Side-chain edits in a minibinder against a PemK/MazF family toxin

The starting design was a 90-residue helical minibinder, modelled against a type II toxin-antitoxin system toxin of the PemK/MazF family from Actinomycetota. All structures and binding effects described here, however plausible, were computed and not measured.

Target sequence: MNRGDVYSIILPQNAGHEISGKRFAVILQSDAFLPRSVVIIAPTSQSARPIVLRPQIEIGGDITRVVLDQVRAVSIDRLKDHIGTIEVHEQWAIDDAIRALFGLN

Starting binder sequence: MSPEERRELRREYVRRAVLANILEALIRLLAAYGGGEYSSEDYGKSAEEALARLEELEAEFEAISPDDEDYDEVRSLARQAVEIARKLAQ

The binder's first helix ran along a helical stretch of the target, from Trp92 to Phe102, and reached the target's Leu28, Ile40 and Val71. The following binder loop lay against the target around Ala73, and the third helix met the target's C-terminal Leu104 and Asn105. Each step edited the binder, starting from the best design so far, and edits were discarded unless noted.

Step 1. The variant with glutamate 12 to glycine and arginine 28 to aspartate was predicted to be a far weaker binder than the starting design. It could not be placed reliably on the target. In the first helix, Glu12 had rested on target Trp92, and Arg28 on target Gln29, Phe33 and Ile40. Glycine may have loosened the helix, and a short carboxylate would poorly cover those largely nonpolar neighbours.

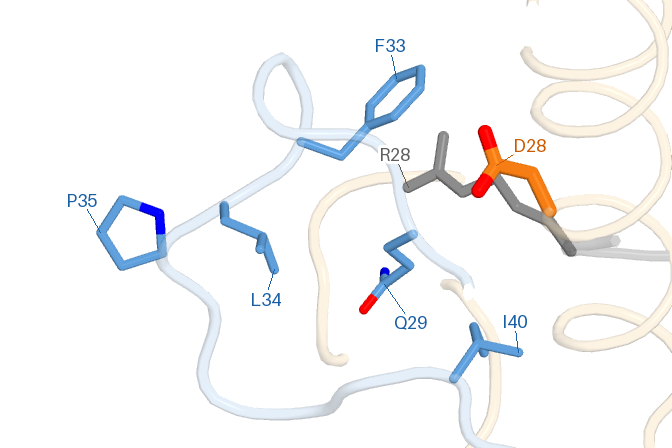
Arginine 28 to aspartate, with the old side chain gray, the new one orange, and target residues including Gln29, Phe33 and Ile40 blue. In every panel, a dashed line is a polar contact in that particular model; the text counts only contacts that most of the models share.

Step 2. Carrying leucine 23 to tyrosine and leucine 30 to phenylalanine, the binder was severely impaired in predicted binding. No dependable complex emerged. Leu23 had lain against target Asp95 and Ile98, and Leu30 against target Val71, Leu101 and Phe102. Either ring may have been too bulky for the middle of the interface.

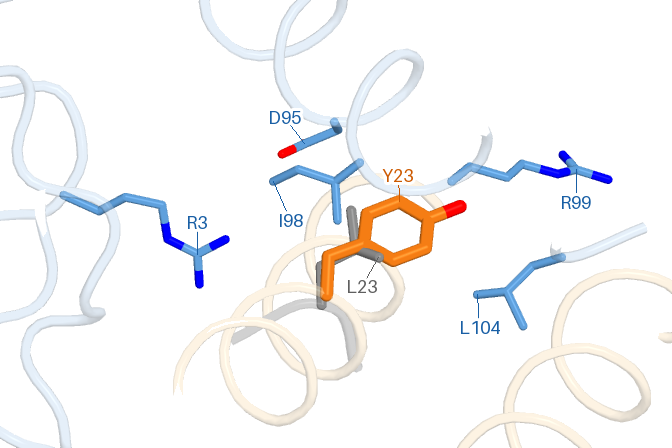
Leucine 23 to tyrosine, with target Asp95, Ile98 and Arg99.

Step 3. The computed binding call for leucine 19 to methionine with leucine 30 to aspartate was a large loss. The binder's position became uncertain. Leu19 had leaned on target Arg99, and methionine is a conservative replacement. The likelier culprit was Asp30, which would bury a charge in the hydrophobic patch around target Phe102.

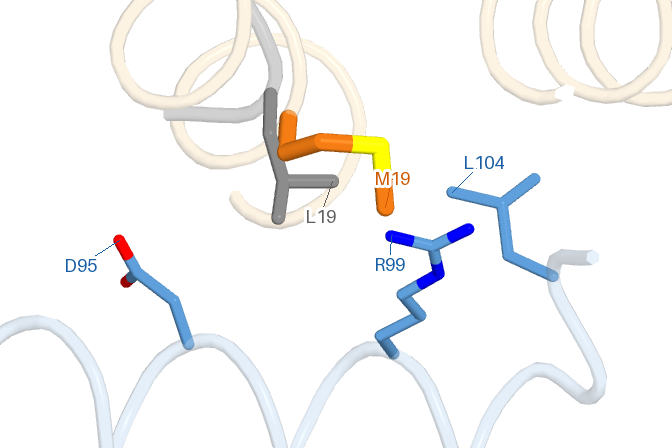
Leucine 19 to methionine, laid onto the earlier design's pose, with target Asp95, Arg99 and Leu104.

Step 4. Given glutamate 24 to leucine and leucine 30 to phenylalanine, the binder was expected to bind much worse. Its placement was again unreliable. Leucine could not keep the hydrogen bond from Glu24 to target Ser30. Phe30 had now appeared in two such variants, which cast suspicion on it, although it was never tested alone.

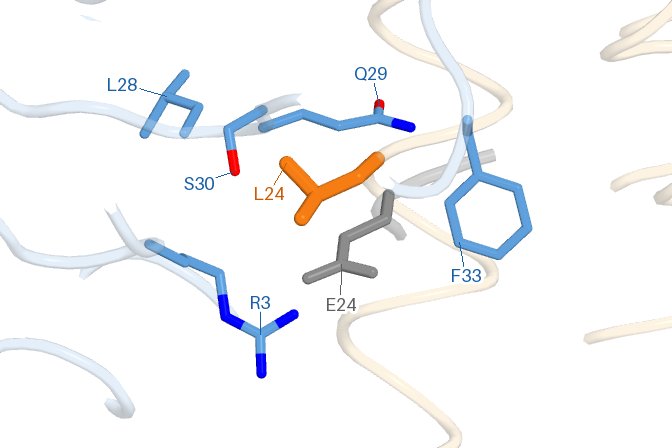
Glutamate 24 to leucine, with target Gln29, Ser30 and Phe33.

Step 5. In simulations of the complex, the variant with arginine 16 to tyrosine and glycine 36 to aspartate was predicted to bind far less favorably. It found no settled orientation. Arg16 had rested on target Trp92 and formed a salt bridge with target Asp96, which tyrosine cannot do. Gly36 had only grazed target Ala73, but may have given the binder's loop needed flexibility.

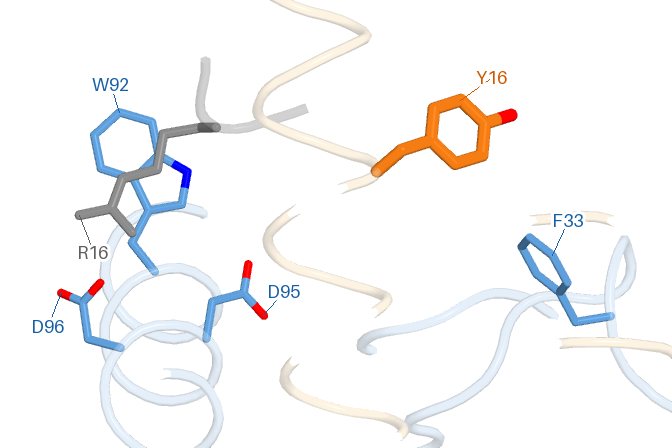
Arginine 16 to tyrosine, laid onto the earlier design's pose, with target Trp92, Asp95 and Asp96.

Step 6. The variant with alanine 20 to histidine and arginine 53 to valine was predicted to be a weaker binder. Ala20 had just brushed target Arg3 and Asp95, whereas His20 touched target Arg3 and Gln91 and made a backbone hydrogen bond with Arg3. In the second helix, position 53 lost a marginal contact with target Phe33. These contacts did not readily explain the loss.

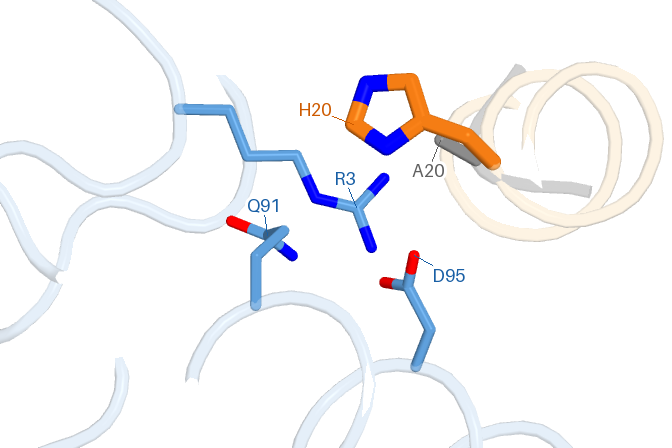
Alanine 20 to histidine, with target Arg3, Gln91 and Asp95.

Step 7. Carrying leucine 23 to asparagine and isoleucine 27 to leucine, the binder was improved in predicted binding and became the best design so far. Asn23 stayed against target Ile98 and hydrogen-bonded to the backbone of target Asp95. Leu27 kept the contacts with target Leu28, Ile40 and Ile98 and added Phe102, suggesting that its shape filled this hydrophobic patch better. Binder Leu19 also reached target Asp95, while binder Tyr13 left target Trp92.

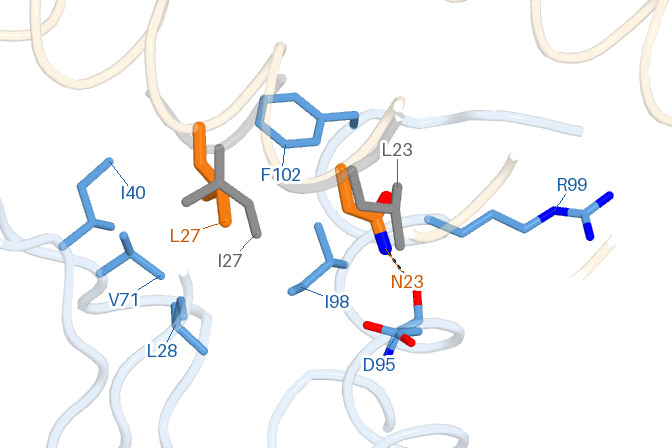
Isoleucine 27 to leucine and leucine 23 to asparagine, with target Leu28, Ile40, Asp95, Ile98 and Phe102.

Step 8. The computed call for arginine 16 to phenylalanine with asparagine 23 to glutamine was a large loss. No trustworthy complex was obtained. Phenylalanine could supply neither the salt bridge from Arg16 to target Asp96 nor a side-chain hydrogen bond to the backbone of target Trp92. The longer Gln23 may also have fitted poorly beside target Asp95.

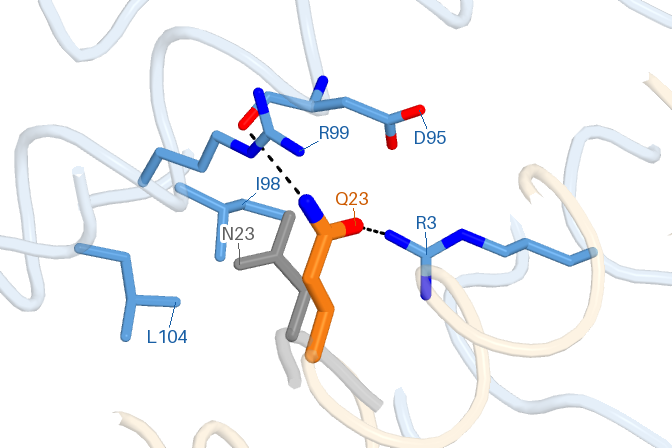
Asparagine 23 to glutamine, with target Asp95, Ile98 and Arg99.

Step 9. Given asparagine 23 to leucine and glutamate 56 to alanine, the binder was expected to bind about as well as the best design so far. Leu23 gave up the hydrogen bond but nestled against target Asp95 and Ile98, and position 56 stayed clear of the target. This suggested that Leu27 had supplied most of the gain in step 7, though the edit at 56 left some doubt.

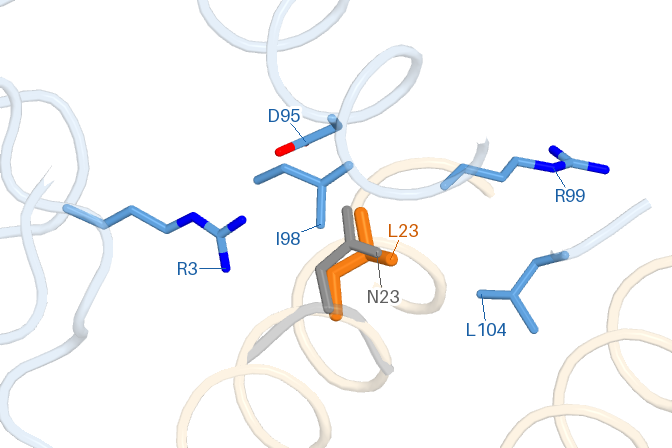
Asparagine 23 to leucine, with target Asp95, Ile98 and Arg99.

Step 10. In simulations, the variant with leucine 19 to arginine and glutamate 37 to lysine was computed to bind far less favorably. It could not be positioned with confidence. Leu19 had sat against target Asp95 and Arg99, and Glu37, in the binder's loop, had formed a salt bridge with target Arg78. Each edit thus put a positive charge near a target arginine, making repulsion a plausible cause.

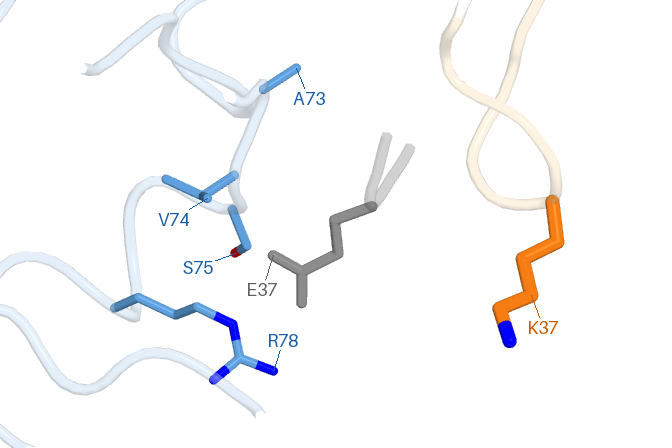
Glutamate 37 to lysine, laid onto the earlier design's pose, with target Ala73, Val74, Ser75 and Arg78.

Step 11. The variant with leucine 19 to lysine and glutamate 24 to phenylalanine was predicted to be a weaker binder. Lys19 lay close to the similarly charged target Arg99. Phe24 touched target Asp31 and Phe33, but the salt bridge that Glu24 had by now formed with target Arg3 was gone. Binder Arg16 also lost its polar links to target Trp92 and Asp96, and new contacts elsewhere, including a hydrogen bond from binder Asn23 to target Arg99, apparently did not compensate.

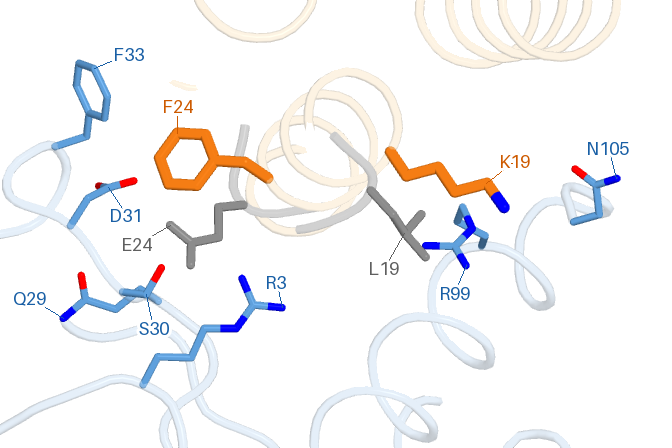
Glutamate 24 to phenylalanine and leucine 19 to lysine, with target Arg3, Asp31, Phe33 and Arg99.

Step 12. Carrying arginine 16 to tyrosine and tyrosine 38 to histidine, the binder was greatly impaired in predicted binding. Its pose was unresolved. Binder Tyr38 had covered target Val38, and histidine offers less nonpolar surface. Every variant with an aromatic ring at 16 had now fared badly, consistent with a need for the salt bridge to target Asp96, though each carried another edit.

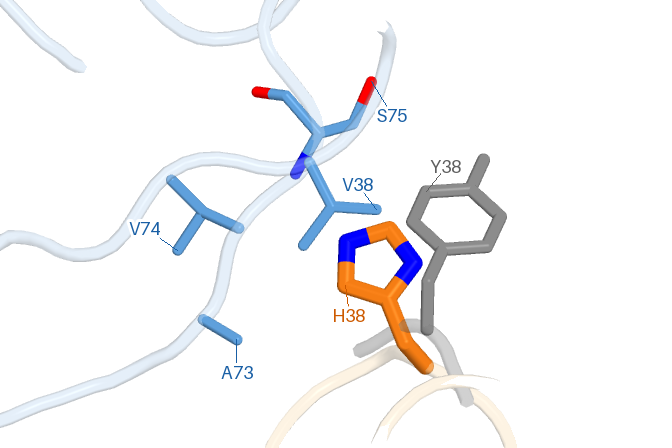
Tyrosine 38 to histidine, with target Val38, Ala73 and Val74.

Step 13. The computed call for glutamate 24 to valine with glutamate 73 to aspartate was a large loss. The model gave no credible arrangement. Glu24 had paired with target Arg3, and Glu73, in the binder's third helix, with target Arg99. Valine cannot form a salt bridge and suits helices poorly, while aspartate may have been too short to preserve the other pair.

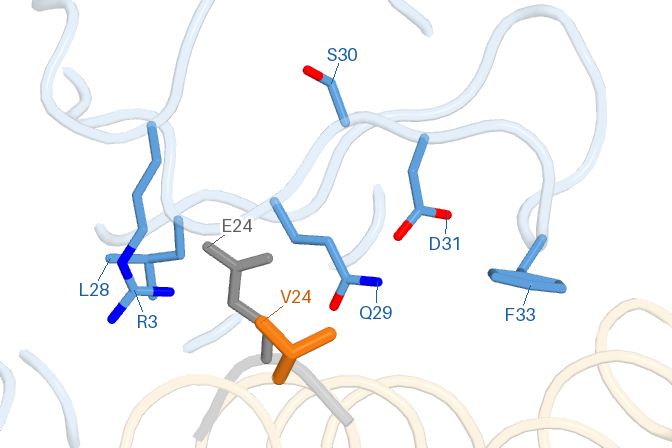
Glutamate 24 to valine, with target Arg3, Gln29 and Ser30.

Step 14. Given leucine 26 to tyrosine and glutamine 80 to arginine, the binder was expected to bind much worse. Its placement was too uncertain to interpret. Leu26 had pressed against target Phe102, and Gln80 had hydrogen-bonded to the backbone of target Asn105. Either larger side chain may have crowded this end of the target.

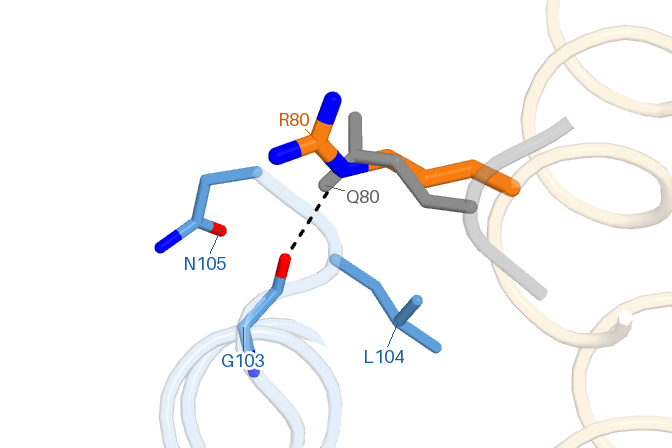
Glutamine 80 to arginine, with target Gly103, Leu104 and Asn105.

Step 15. In simulations, the alanine 31 to isoleucine variant was predicted to bind more favorably, and it became the best design so far. Near the end of the first helix, Ile31 kept the contact with target Ile40 and extended to target Arg72, probably filling space that alanine had left empty. Binder Tyr38 gained a contact with target Val74, while binder Glu37 let go of target Val74 and Ser75.

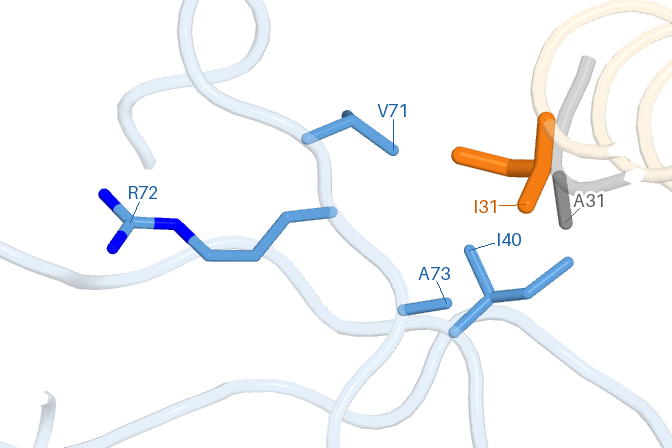
Alanine 31 to isoleucine, with target Ile40, Val71, Arg72 and Ala73.

Step 16. The alanine 20 to glutamate variant was predicted to be a weaker binder. Glu20 formed a salt bridge with target Arg3, which alanine had scarcely reached, so the contacts alone did not explain the loss. Together with step 6, the result suggested that the space between target Arg3 and Asp95 suited a small side chain.

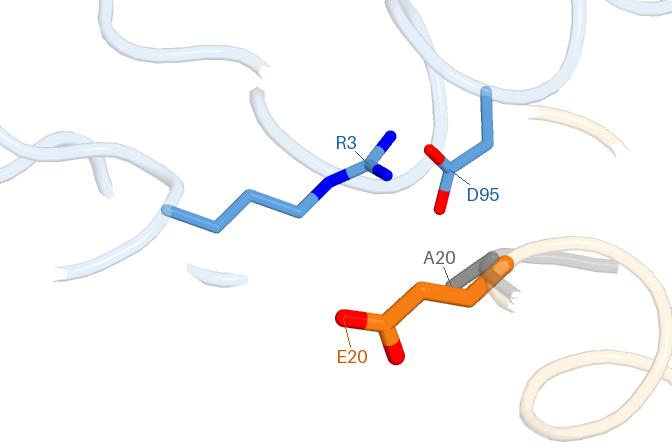
Alanine 20 to glutamate, with target Arg3 and Asp95.

Step 17. Carrying arginine 28 to leucine, the binder was essentially unchanged in predicted binding. Arg28 had touched target Phe33 and Ile40 but lay near the positive target Arg36. The leucine removed that likely repulsion and rested on target Phe33 and Leu34, leaving Ile40. Binder Tyr43 and Ser46 gained contacts while binder Glu24 lost one, and the changes seemed to cancel.

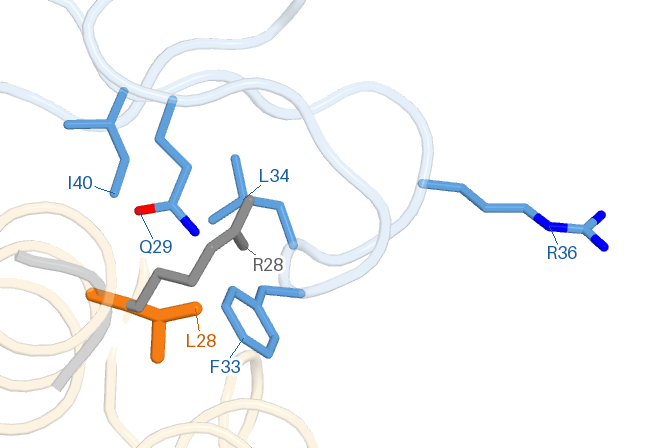
Arginine 28 to leucine, with target Phe33, Leu34, Arg36 and Ile40.

Step 18. The computed call for glutamate 12 to phenylalanine was no appreciable change. Both side chains lay against target Trp92. A ring offered no evident advantage, perhaps because this contact was at the exposed edge of the interface.

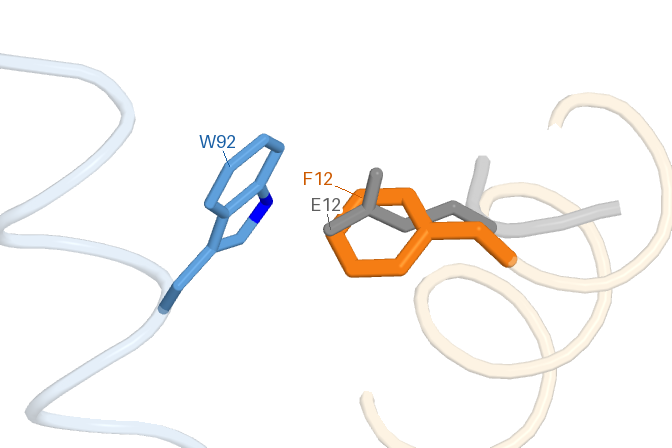
Glutamate 12 to phenylalanine, with target Trp92.

Step 19. Given arginine 28 to leucine and arginine 53 to glutamate, the binder was expected to bind better, and both edits were kept. Binder Leu28 only skimmed target Gln29 and Ile40, and position 53 made no persistent contact before or after. Binder Asp42, however, gained backbone hydrogen bonds with target Ser37 and Val38 and a further bond to Ser37, while binder Ile31 and Tyr38 left target Arg72 and Val74. Since the leucine alone had been neutral, the gain seemed to need Glu53, possibly because reduced positive charge let the binder's loop settle near target Arg36.

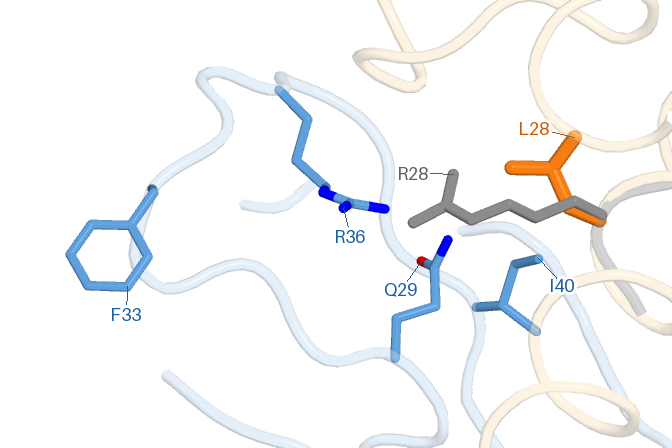
Arginine 28 to leucine, with target Gln29, Phe33, Arg36 and Ile40.

The design from step 19 was the best overall, carrying Asn23, Leu27, Leu28, Ile31 and Glu53. Its interface was modelled with confidence, and it was predicted to bind far better than the starting design.

Final binder sequence: MSPEERRELRREYVRRAVLANINEALLLLLIAYGGGEYSSEDYGKSAEEALAELEELEAEFEAISPDDEDYDEVRSLARQAVEIARKLAQ

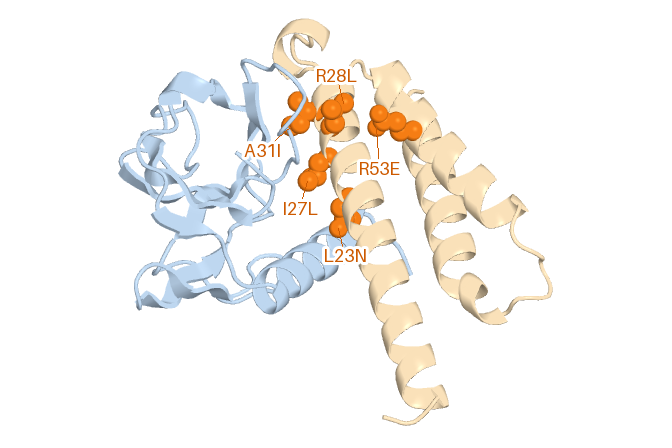
The whole final complex, with the target pale blue, the binder pale orange and the side chains that differ from the start as orange spheres.

For this target, the predictions favored an aliphatic core on the binder's first helix: leucines at 26, 27 and 30 around target Phe102, with Leu27 also reaching target Leu28 and Ile98, and isoleucine at 31 against target Ile40. Around that core they favored binder Arg16 paired with target Asp96, binder Glu24 paired with target Arg3, leucine at 19 beside target Arg99, alanine at 20, and asparagine or leucine at 23. Binder Asp42 and Tyr43 held the target near Val38, and binder Gln80 and Ile84 held its C-terminal end. Position 12 accepted phenylalanine as readily as glutamate, and leucine at 28 was part of a gain only alongside Glu53.

The predictions disfavored larger residues at binder position 20, even when they added polar bonds. They also weighed against aromatic rings at 16, 23, 26 or 30, aspartate at 28 or 30, nonpolar residues at 24, and positive charges at 19 or 37 near the target's arginines. Those latter warnings rested on paired edits, so the share of each individual change remained uncertain.